The target was a nucleotidyltransferase from Bacteroidota.

Target sequence: MEEKLKDTLLLICKLLNKFQVRYVLVGGTAVALNGYYRHSITISGELSDKPDIDIWYNPTYENYYNILKVMQELGQDVTEFMEEQTPDPRKSFFKVEFDDFTLDLLPEIKANIKFMEADKRKGTVEFEGTEVHFINYSDLIEDKKATARKKDLEDIERLRDIRGEE

Starting binder: QRDDRRYFRLPYFDRDGRRRIADLLVDEDRLRSPRNGRVRVRARDDDDDDDDDAFLVPYRRDRDGRSRLYRFVRL

This is the structural model for those sequences.
């Protein structure tokens, strides 16, 4: 339900903010947030009891270790990563499957867009005192085009309906 | 989308059921949405042209099985 997605976002983004992680939400959650931002309505053709949260993080060393702290706060044993001598944040993907949601932490997206530029254009909404950052409309379209799966093409159409293509 | 595979370093079960970590050519989208935990892969040093099935192995899981952590390192 939409309320479960919001509660999950609050949990995750509160921790991301606590540990000063630079990030933007991408994927299906970003589609919903772009619709909510404009119309205060969650738009989802595939509403699930188990949200899939996709986070694009700025892949610096500092941000990478802050991501590890977020995962540790979520109950994950990250000791081996903390002790790793020469990690490469730019190439490190994490996935955490919980019973009630899935969290994907991505160092990159498919579109040819630099994180710092997307970060400058990002959308921000506030839920219950917690800032939530997400990839803006134009960058999301580019990422969906670069991915080009059937579901991504459907998301592009949905996003264009939100804007009215003026 | 055709040949959009990339090499990732990930844990898997080999044919003998042993847990290994290797550099595998795999579809990134399949890593994120595997069918029954199974993905089609090709090992870098494999002489066989055929892709093999690999079963993703969580890097860590908590004691009560409530979560599973995976890490994939792109090469």
């Amino acid at each position: 339900m939409e309320e479960k997605l919001k509660d999950t976002l609050l949990l995750i983004c509160k921790l991301l903010n606590k540990f000063q992680v630079r990030y933007v939400l991408v994927g299906g959650t970003a589609v919903a947030l772009n619709g909510y931002y404009r119309h205060s309505i969650t738009i989802s053709g595939e509403l699930s009891d188990k949200p899939d949260i996709d986070i694009w993080y700025n892949p610096t060393y500092e941000n990478y270790y802050n991501i590890l702290k977020v995962m540790q706060e979520l109950g994950q044993d990250v000791t081996e990563f903390m002790e790793e001598q020469t990690p490469d944040p730019r190439k490190s993907f994490f996935k955490v499957e919980f019973d009630d949601f899935t969290l994907d932490l991505l160092p990159e997206i498919k579109a040819n867009i630099k994180f710092m530029e997307a970060d400058k254009r990002k959308g921000t909404v506030e839920f219950e005192g917690t800032e939530v950052h997400f990839i803006n409309y134009s960058d999301l379209i580019e990422d969906k085009k670069a991915t080009a799966r059937k579901k991504d093409l459907e998301d592009i159409e949905r996003l264009r309906d939100i804007r009215g293509e003026e | 989308q055709r040949d959009d595979r990339r090499y990732f370093r990930l844990p898997y079960f080999d044919r003998d059921g042993r847990r290994r970590i290797a550099d595998l050519l795999v579809d990134e989208d399949r890593l994120r949405s595997p069918r029954n935990g199974r993905v089609r892969v090709r090992a870098r040093d494999d002489d066989d042209d055929d892709d093999d099935d690999a079963f993703l192995v969580p890097y860590r899981r908590d004691r009560d099985g409530r979560s599973r952590l995976y890490r994939f390192v792109r090469l």

All structures, and all judgments of whether binding rose, fell or held, were computed rather than measured.

## Step 1

If R6H/R66Y/S67R was introduced, binding was predicted to be poorer than for the starting design, which remained the working design. Binder Arg6 had formed a salt bridge with target Glu108, Arg66 a backbone hydrogen bond with target Asp99, and Ser67 a hydrogen bond with target Gln76. The variant could not be placed reliably, leaving the cause unresolved.

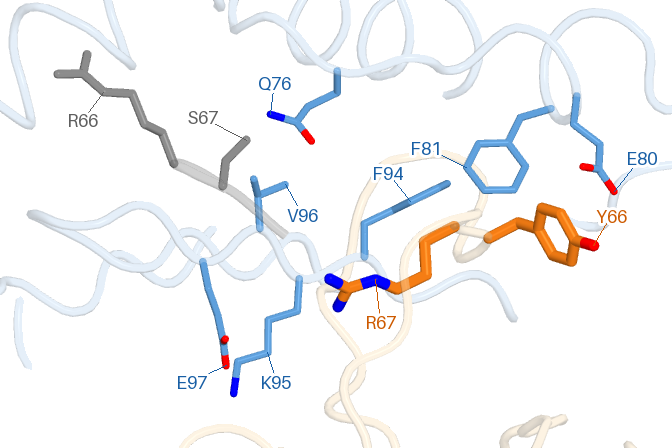
S67R and R66Y overlaid on the earlier pose, with old side chains gray, new ones orange and target residues, including Gln76 and Glu97, blue. Throughout, dashed lines are the polar contacts of just the one model drawn; the text goes by what most predictions agree on, which may be fewer bonds.

## Step 2

Under L69E/R71H/V73N, predicted affinity fell sharply, and no dependable pose emerged. Binder Arg71 had hydrogen-bonded to target Tyr64, paired with Glu84 and lain against Phe81 and Phe94. Histidine, shorter and mostly uncharged, probably could not do all three, although the other replacements may have contributed.

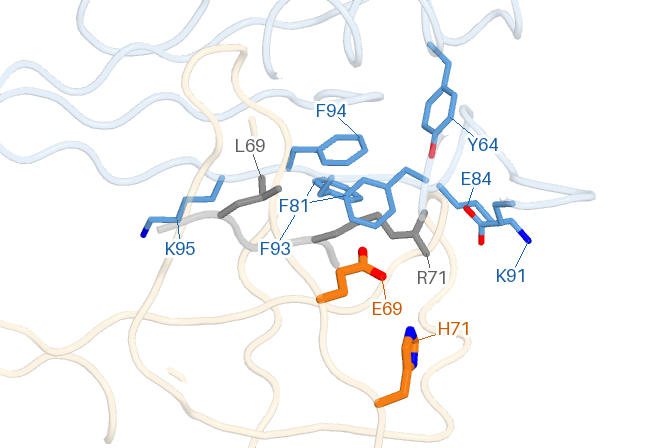
R71H and L69E overlaid on the earlier pose, with target Tyr64, Phe81, Glu84 and Phe94.

## Step 3

In simulations, P58Y/R74L was predicted to bind far more favorably and became the working design. Binder Tyr58 met target Glu80 and Phe81, where proline had made no lasting contact. Binder Leu74 gave up arginine's salt bridge to target Glu108 but kept the backbone bond to Lys91. The pose also shifted, bringing binder Arg6 to target Glu97, Phe8 to Lys95 and Leu10 to Phe93, so the gain may reflect the whole rearrangement.

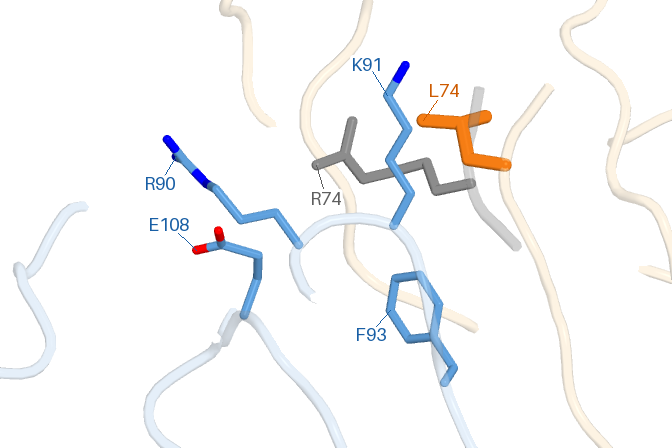
R74L with target Lys91, Phe93 and Glu108.

## Step 4

With Y58W/L69V, binding was expected to be much poorer. Binder Trp58 retained tyrosine's partners, and Val69 touched target Val96 as well as Gln76. Elsewhere, binder Leu74 lost its backbone bond to target Lys91, and Phe55 left target Phe93. These losses may have outweighed new salt bridges to target Asp77 and Asp99.

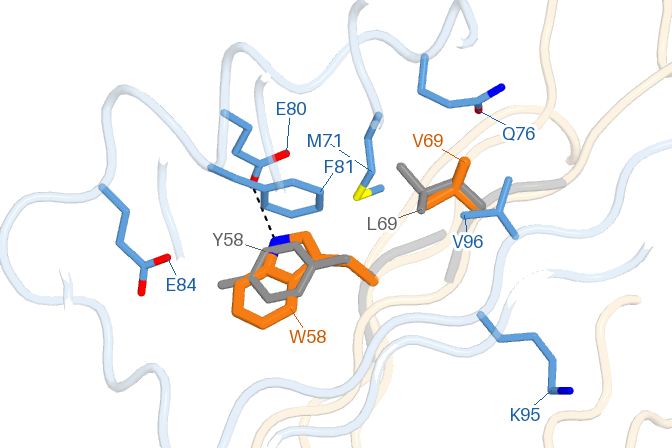
L69V and Y58W with target Gln76, Glu80, Phe81 and Val96.

## Step 5

Under R19Q/I21M/Y58H, computed affinity hardly moved, and the working design was retained. Binder Gln19 lacked arginine's salt bridge to target Glu108 but hydrogen-bonded to the backbone of Lys110, which Met21 touched as isoleucine had. Binder His58 stayed against target Phe81. The salt bridge therefore appeared dispensable in this combination.

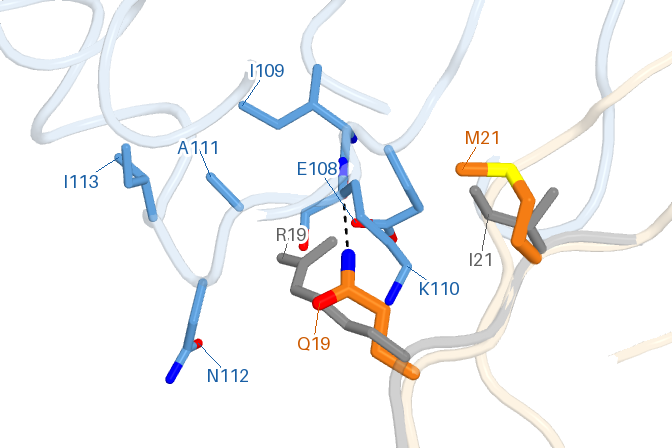
R19Q and I21M with target Glu108 through Ile113.

## Step 6

The modelled I21A/V73H variant bound less favorably than the working design. Binder His73 reached target Asp88 and hydrogen-bonded to Ser92, which valine had only grazed. However, binder Ala21 lost isoleucine's contact with target Lys110, and Pro11 left target Ile109. Reduced nonpolar contact with this target loop may explain the decline.

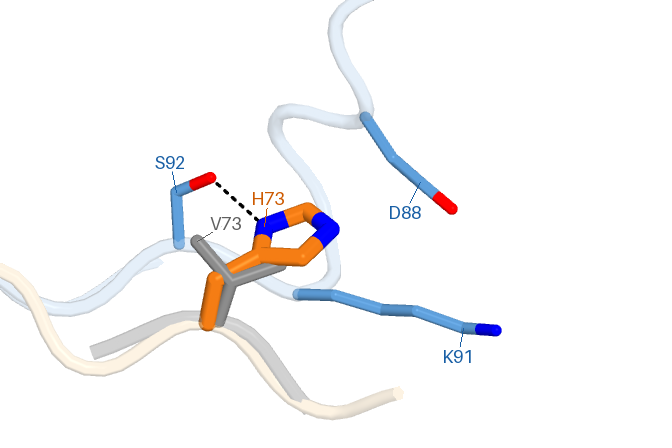
V73H with target Asp88, Lys91 and Ser92.

## Step 7

If I21V/D46E/R71T was made, binding was likely to be far poorer. The complex could not be modelled with confidence. Binder Asp46 had no persistent target partner, and valine only slightly shortened Ile21. The likelier cause was binder Thr71, too short to span target Tyr64, Ser92 and Glu84 as arginine had.

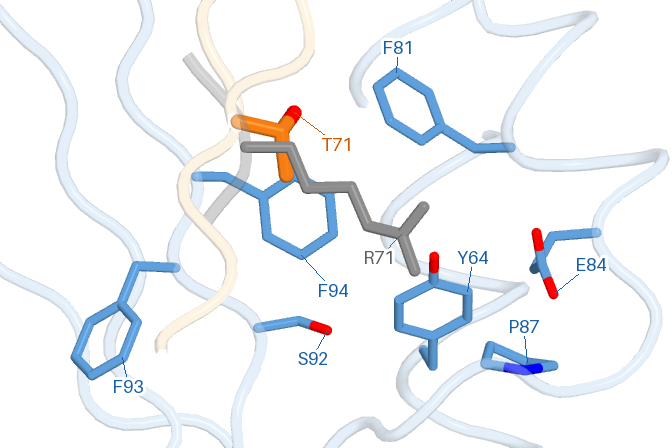
R71T with target Tyr64, Phe81, Glu84, Ser92 and Phe94.

## Step 8

Under Y70H/V73P, predicted affinity dropped steeply, with no trustworthy pose. Both positions lay in the binder's fifth strand, which paired with a target strand, Tyr70 bonding to the backbone of target Lys95. Proline lacks an amide hydrogen and fits strands poorly, so it may have disrupted this pairing.

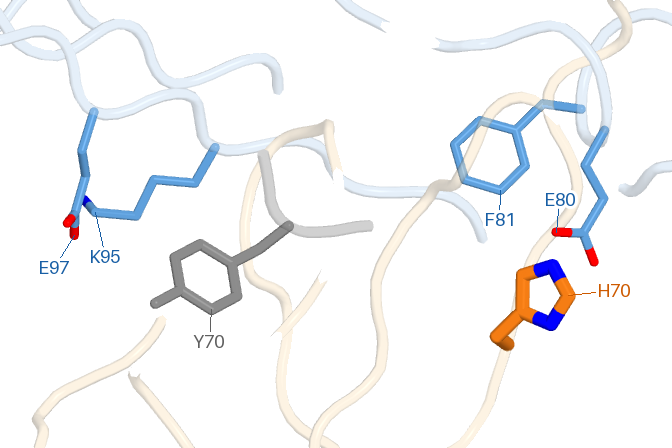
Y70H overlaid on the earlier pose, with target Lys95 and Glu97.

## Step 9

In simulations, D46E/R66H was predicted to bind about as favorably as the working design and was not adopted. Binder loop position 46 still had no regular target contact. Binder His66 kept the backbone bond to target Asp99 and added another hydrogen bond to it, without evident benefit.

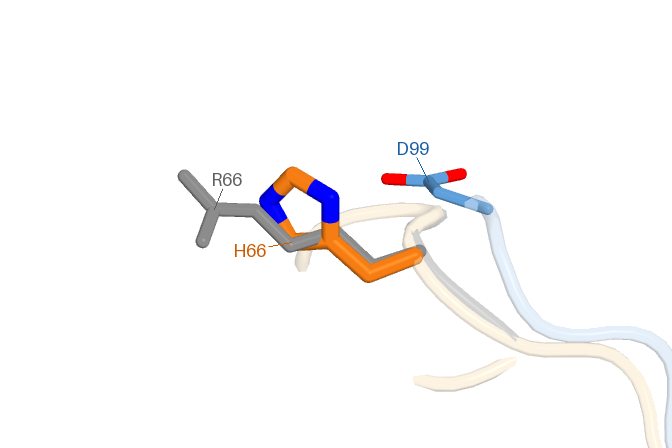
R66H with target Asp99.

## Step 10

With R19M/I21F, binding was predicted to weaken. Binder Met19 touched only target Lys110, losing arginine's salt bridge and its hydrogen bonds to the Ile109 and Ala111 backbone. Binder Phe21 contacted target Thr147 instead of Lys110, and Pro11 left target Ile109. Since glutamine had been tolerated at binder position 19, lost hydrogen bonding plausibly mattered more than lost charge.

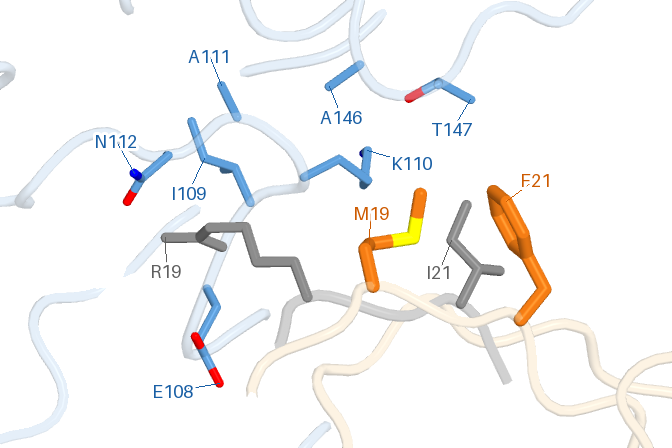
R19M and I21F with target Glu108, Lys110 and Thr147.

## Step 11

Under P11I/R30E/R66Y, computed affinity declined greatly, and the pose shifted. Binder Pro11 had rested against target Ile109 and Lys110, whereas Ile11 met Phe81. Binder Tyr66 lost the backbone bond to target Asp99, and position 30 remained without a partner. The contacts that binder Arg6, Phe8 and Leu10 gained in step 3 disappeared, suggesting a less suitable orientation.

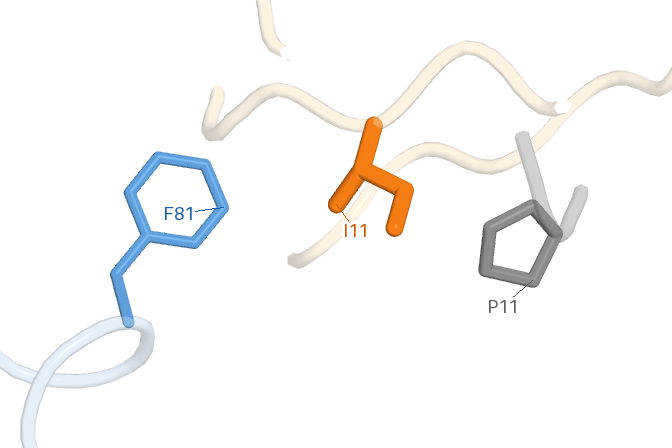
P11I with target Phe81, the old binder overlaid on the new pose.

## Step 12

The F13V/Y70F variant was predicted to bind more favorably and became the working design. Binder Val13 kept contact with target Glu108, while Phe70 preserved the backbone bond to Lys95 and newly lay against Glu97. Binder Pro11 also reached target Leu106 and Glu108, and Arg60 bonded to the backbone of target Asp77. Trimming both side chains may have allowed a closer fit.

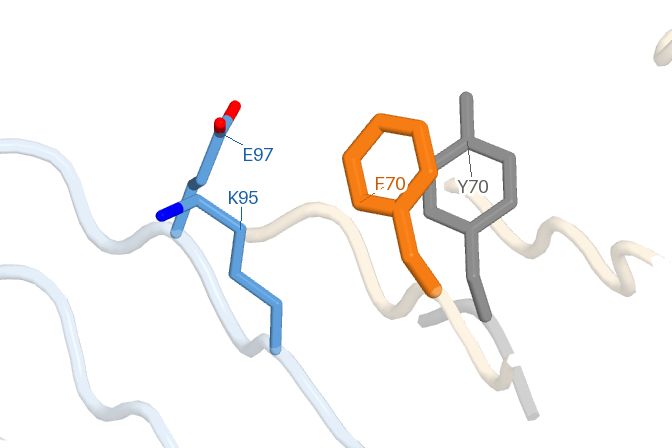
Y70F with target Lys95 and Glu97.

## Step 13

If V13N/S67Y was introduced, poorer binding was expected. Binder Asn13 hydrogen-bonded to target Glu108, but Pro11 lost its recently gained contacts. Binder Tyr67 kept neither serine's hydrogen bond to target Gln76 nor its contact with Phe98, suggesting that a large ring suited this site poorly.

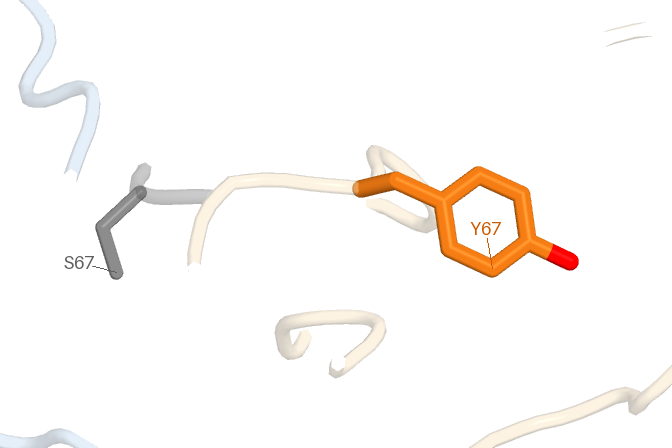
S67Y with the old binder overlaid on the new pose and no target residue near enough to draw.

## Step 14

Under L69M/F70E, predicted affinity was essentially unchanged, and the working design stood. Flexible binder Met69 extended beyond target Gln76 to Met71, Val78, Phe81 and Val96. Binder Glu70 kept the backbone bond to target Lys95 but lost contact with the like-charged Glu97. A gain and a loss may have cancelled.

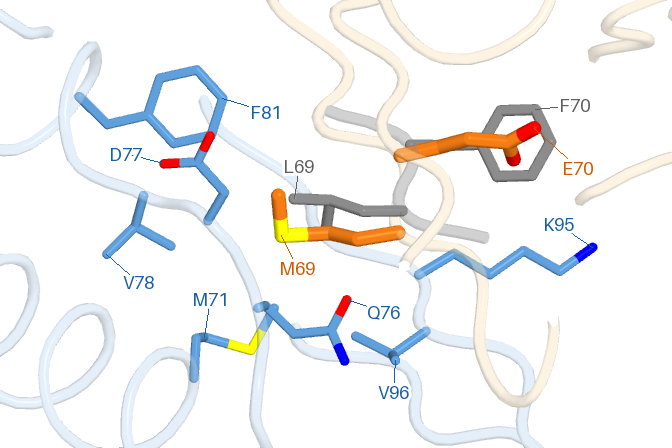
L69M and F70E with target Met71, Gln76, Val78, Phe81, Lys95 and Val96.

## Step 15

In simulations, F8P/R68K was predicted to bind far less favorably. Binder Lys68 preserved the backbone bond to target Glu97. Binder Pro8, however, lost phenylalanine's contact with target Lys95, and nearby Arg6 lost its salt bridge to target Glu97. Proline may have distorted the binder's first strand.

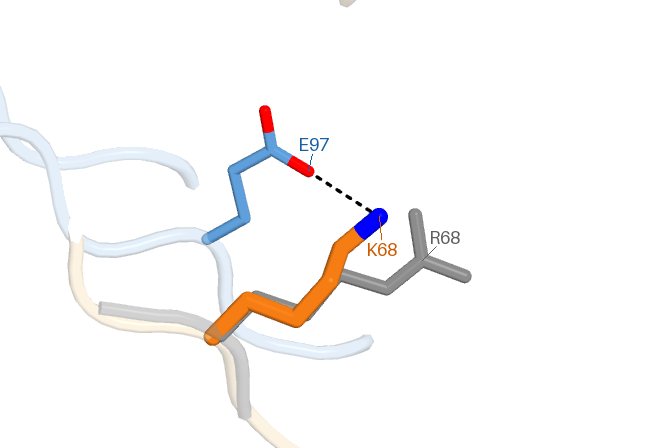
R68K with target Glu97.

## Step 16

With R19K/L74F, binding was likely to be comparable, and neither replacement was kept. Binder Lys19 reproduced arginine's salt bridge to target Glu108 and its bond to the Ala111 backbone. Binder Phe74 engaged target Lys91 as leucine had, so its ring apparently added little.

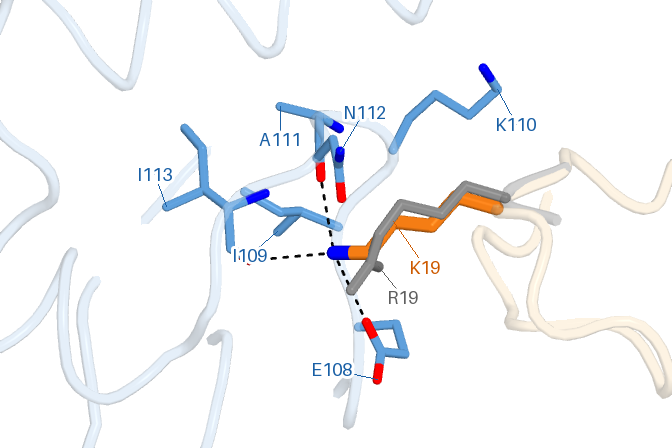
R19K with target Glu108, Lys110, Ala111 and Asn112.

## Step 17

Under R60K/S67L/L74V, computed affinity fell markedly, and the binder's placement became uncertain. Binder Arg60 had formed salt bridges with target Asp77 and Glu80, and Leu74 had lain against target Lys91. Binder Leu67 lacked the hydroxyl with which serine could bond to target Gln76, but no single cause was isolated.

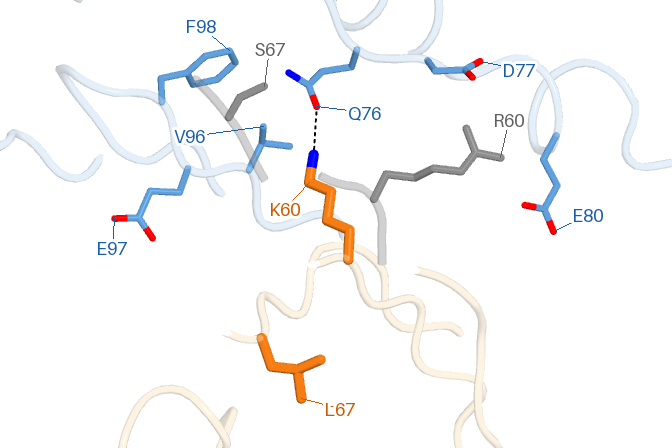
R60K and S67L with target Gln76, Asp77, Glu80 and Phe98.

## Step 18

The R2D/F55W/R68V variant was computed to bind more favorably and became the working design. Binder position 2 remained without a target partner, and Trp55 kept contact with target Phe93. Binder Val68 added side-chain contact with target Glu97 to the existing backbone bond, while Leu69 reached target Phe94 and Phe70 reached target Lys95. Valine's preference for strands may have helped, though its contribution was not tested alone.

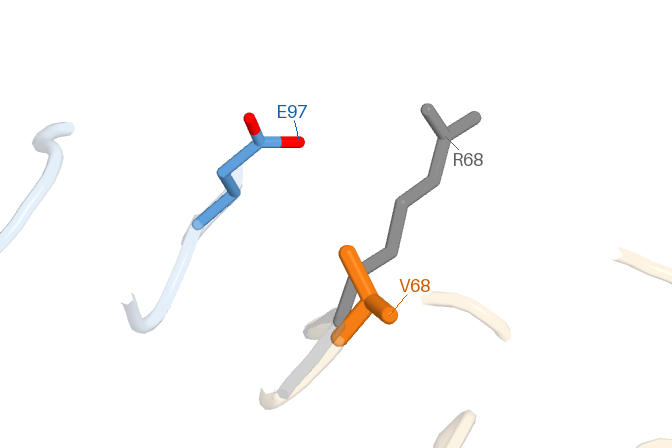
R68V with target Glu97.

## Resulting design and target preferences

The best design carried R2D/F13V/F55W/P58Y/R68V/Y70F/R74L. It was predicted to bind far better than the starting design, with a confidently modelled interface.

Final binder: QDDDRRYFRLPYVDRDGRRRIADLLVDEDRLRSPRNGRVRVRARDDDDDDDDDAWLVYYRRDRDGRSVLFRFVLL

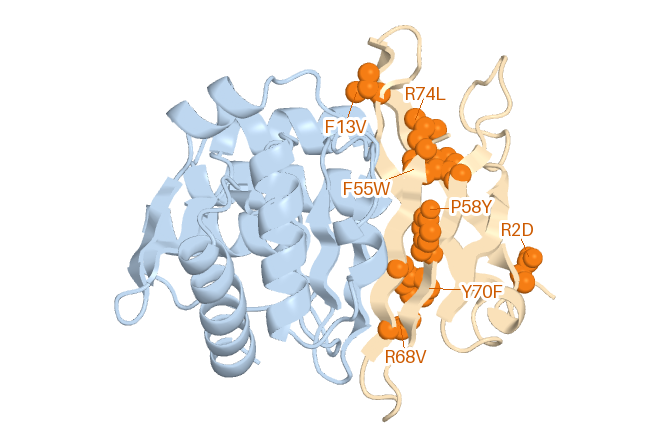
The final complex, with the target pale blue, the binder pale orange and side chains differing from the start as orange spheres.

The predictions favored an intact binder strand, with backbone bonds from positions 66, 68, 70, 72 and 74 to target Asp99, Glu97, Lys95, Phe93 and Lys91. Along it, they favored small polar Ser67, nonpolar Val68, Phe70 and Leu74, leucine or methionine at 69, and Arg71, whose long side chain combined polar and aromatic contacts. These preferences were inferred from combined replacements.

Around that strand, binder Leu10, Tyr12, Trp55 and Phe72 covered target Phe93, and a ring at binder position 58 met target Phe81. Binder Arg6 and Arg60 supplied positive charge opposite target Glu97 and Glu80. The target loop around Lys110 appeared to suit binder Pro11, a hydrogen-bond donor at 19 and isoleucine or methionine at 21.

The predictions disfavored variants that put proline at binder position 8 or 73, enlarged Ser67, shortened Arg71 or placed tyrosine at 66. New polar contacts did not ensure better predicted binding when strand pairing or nonpolar contact was lost.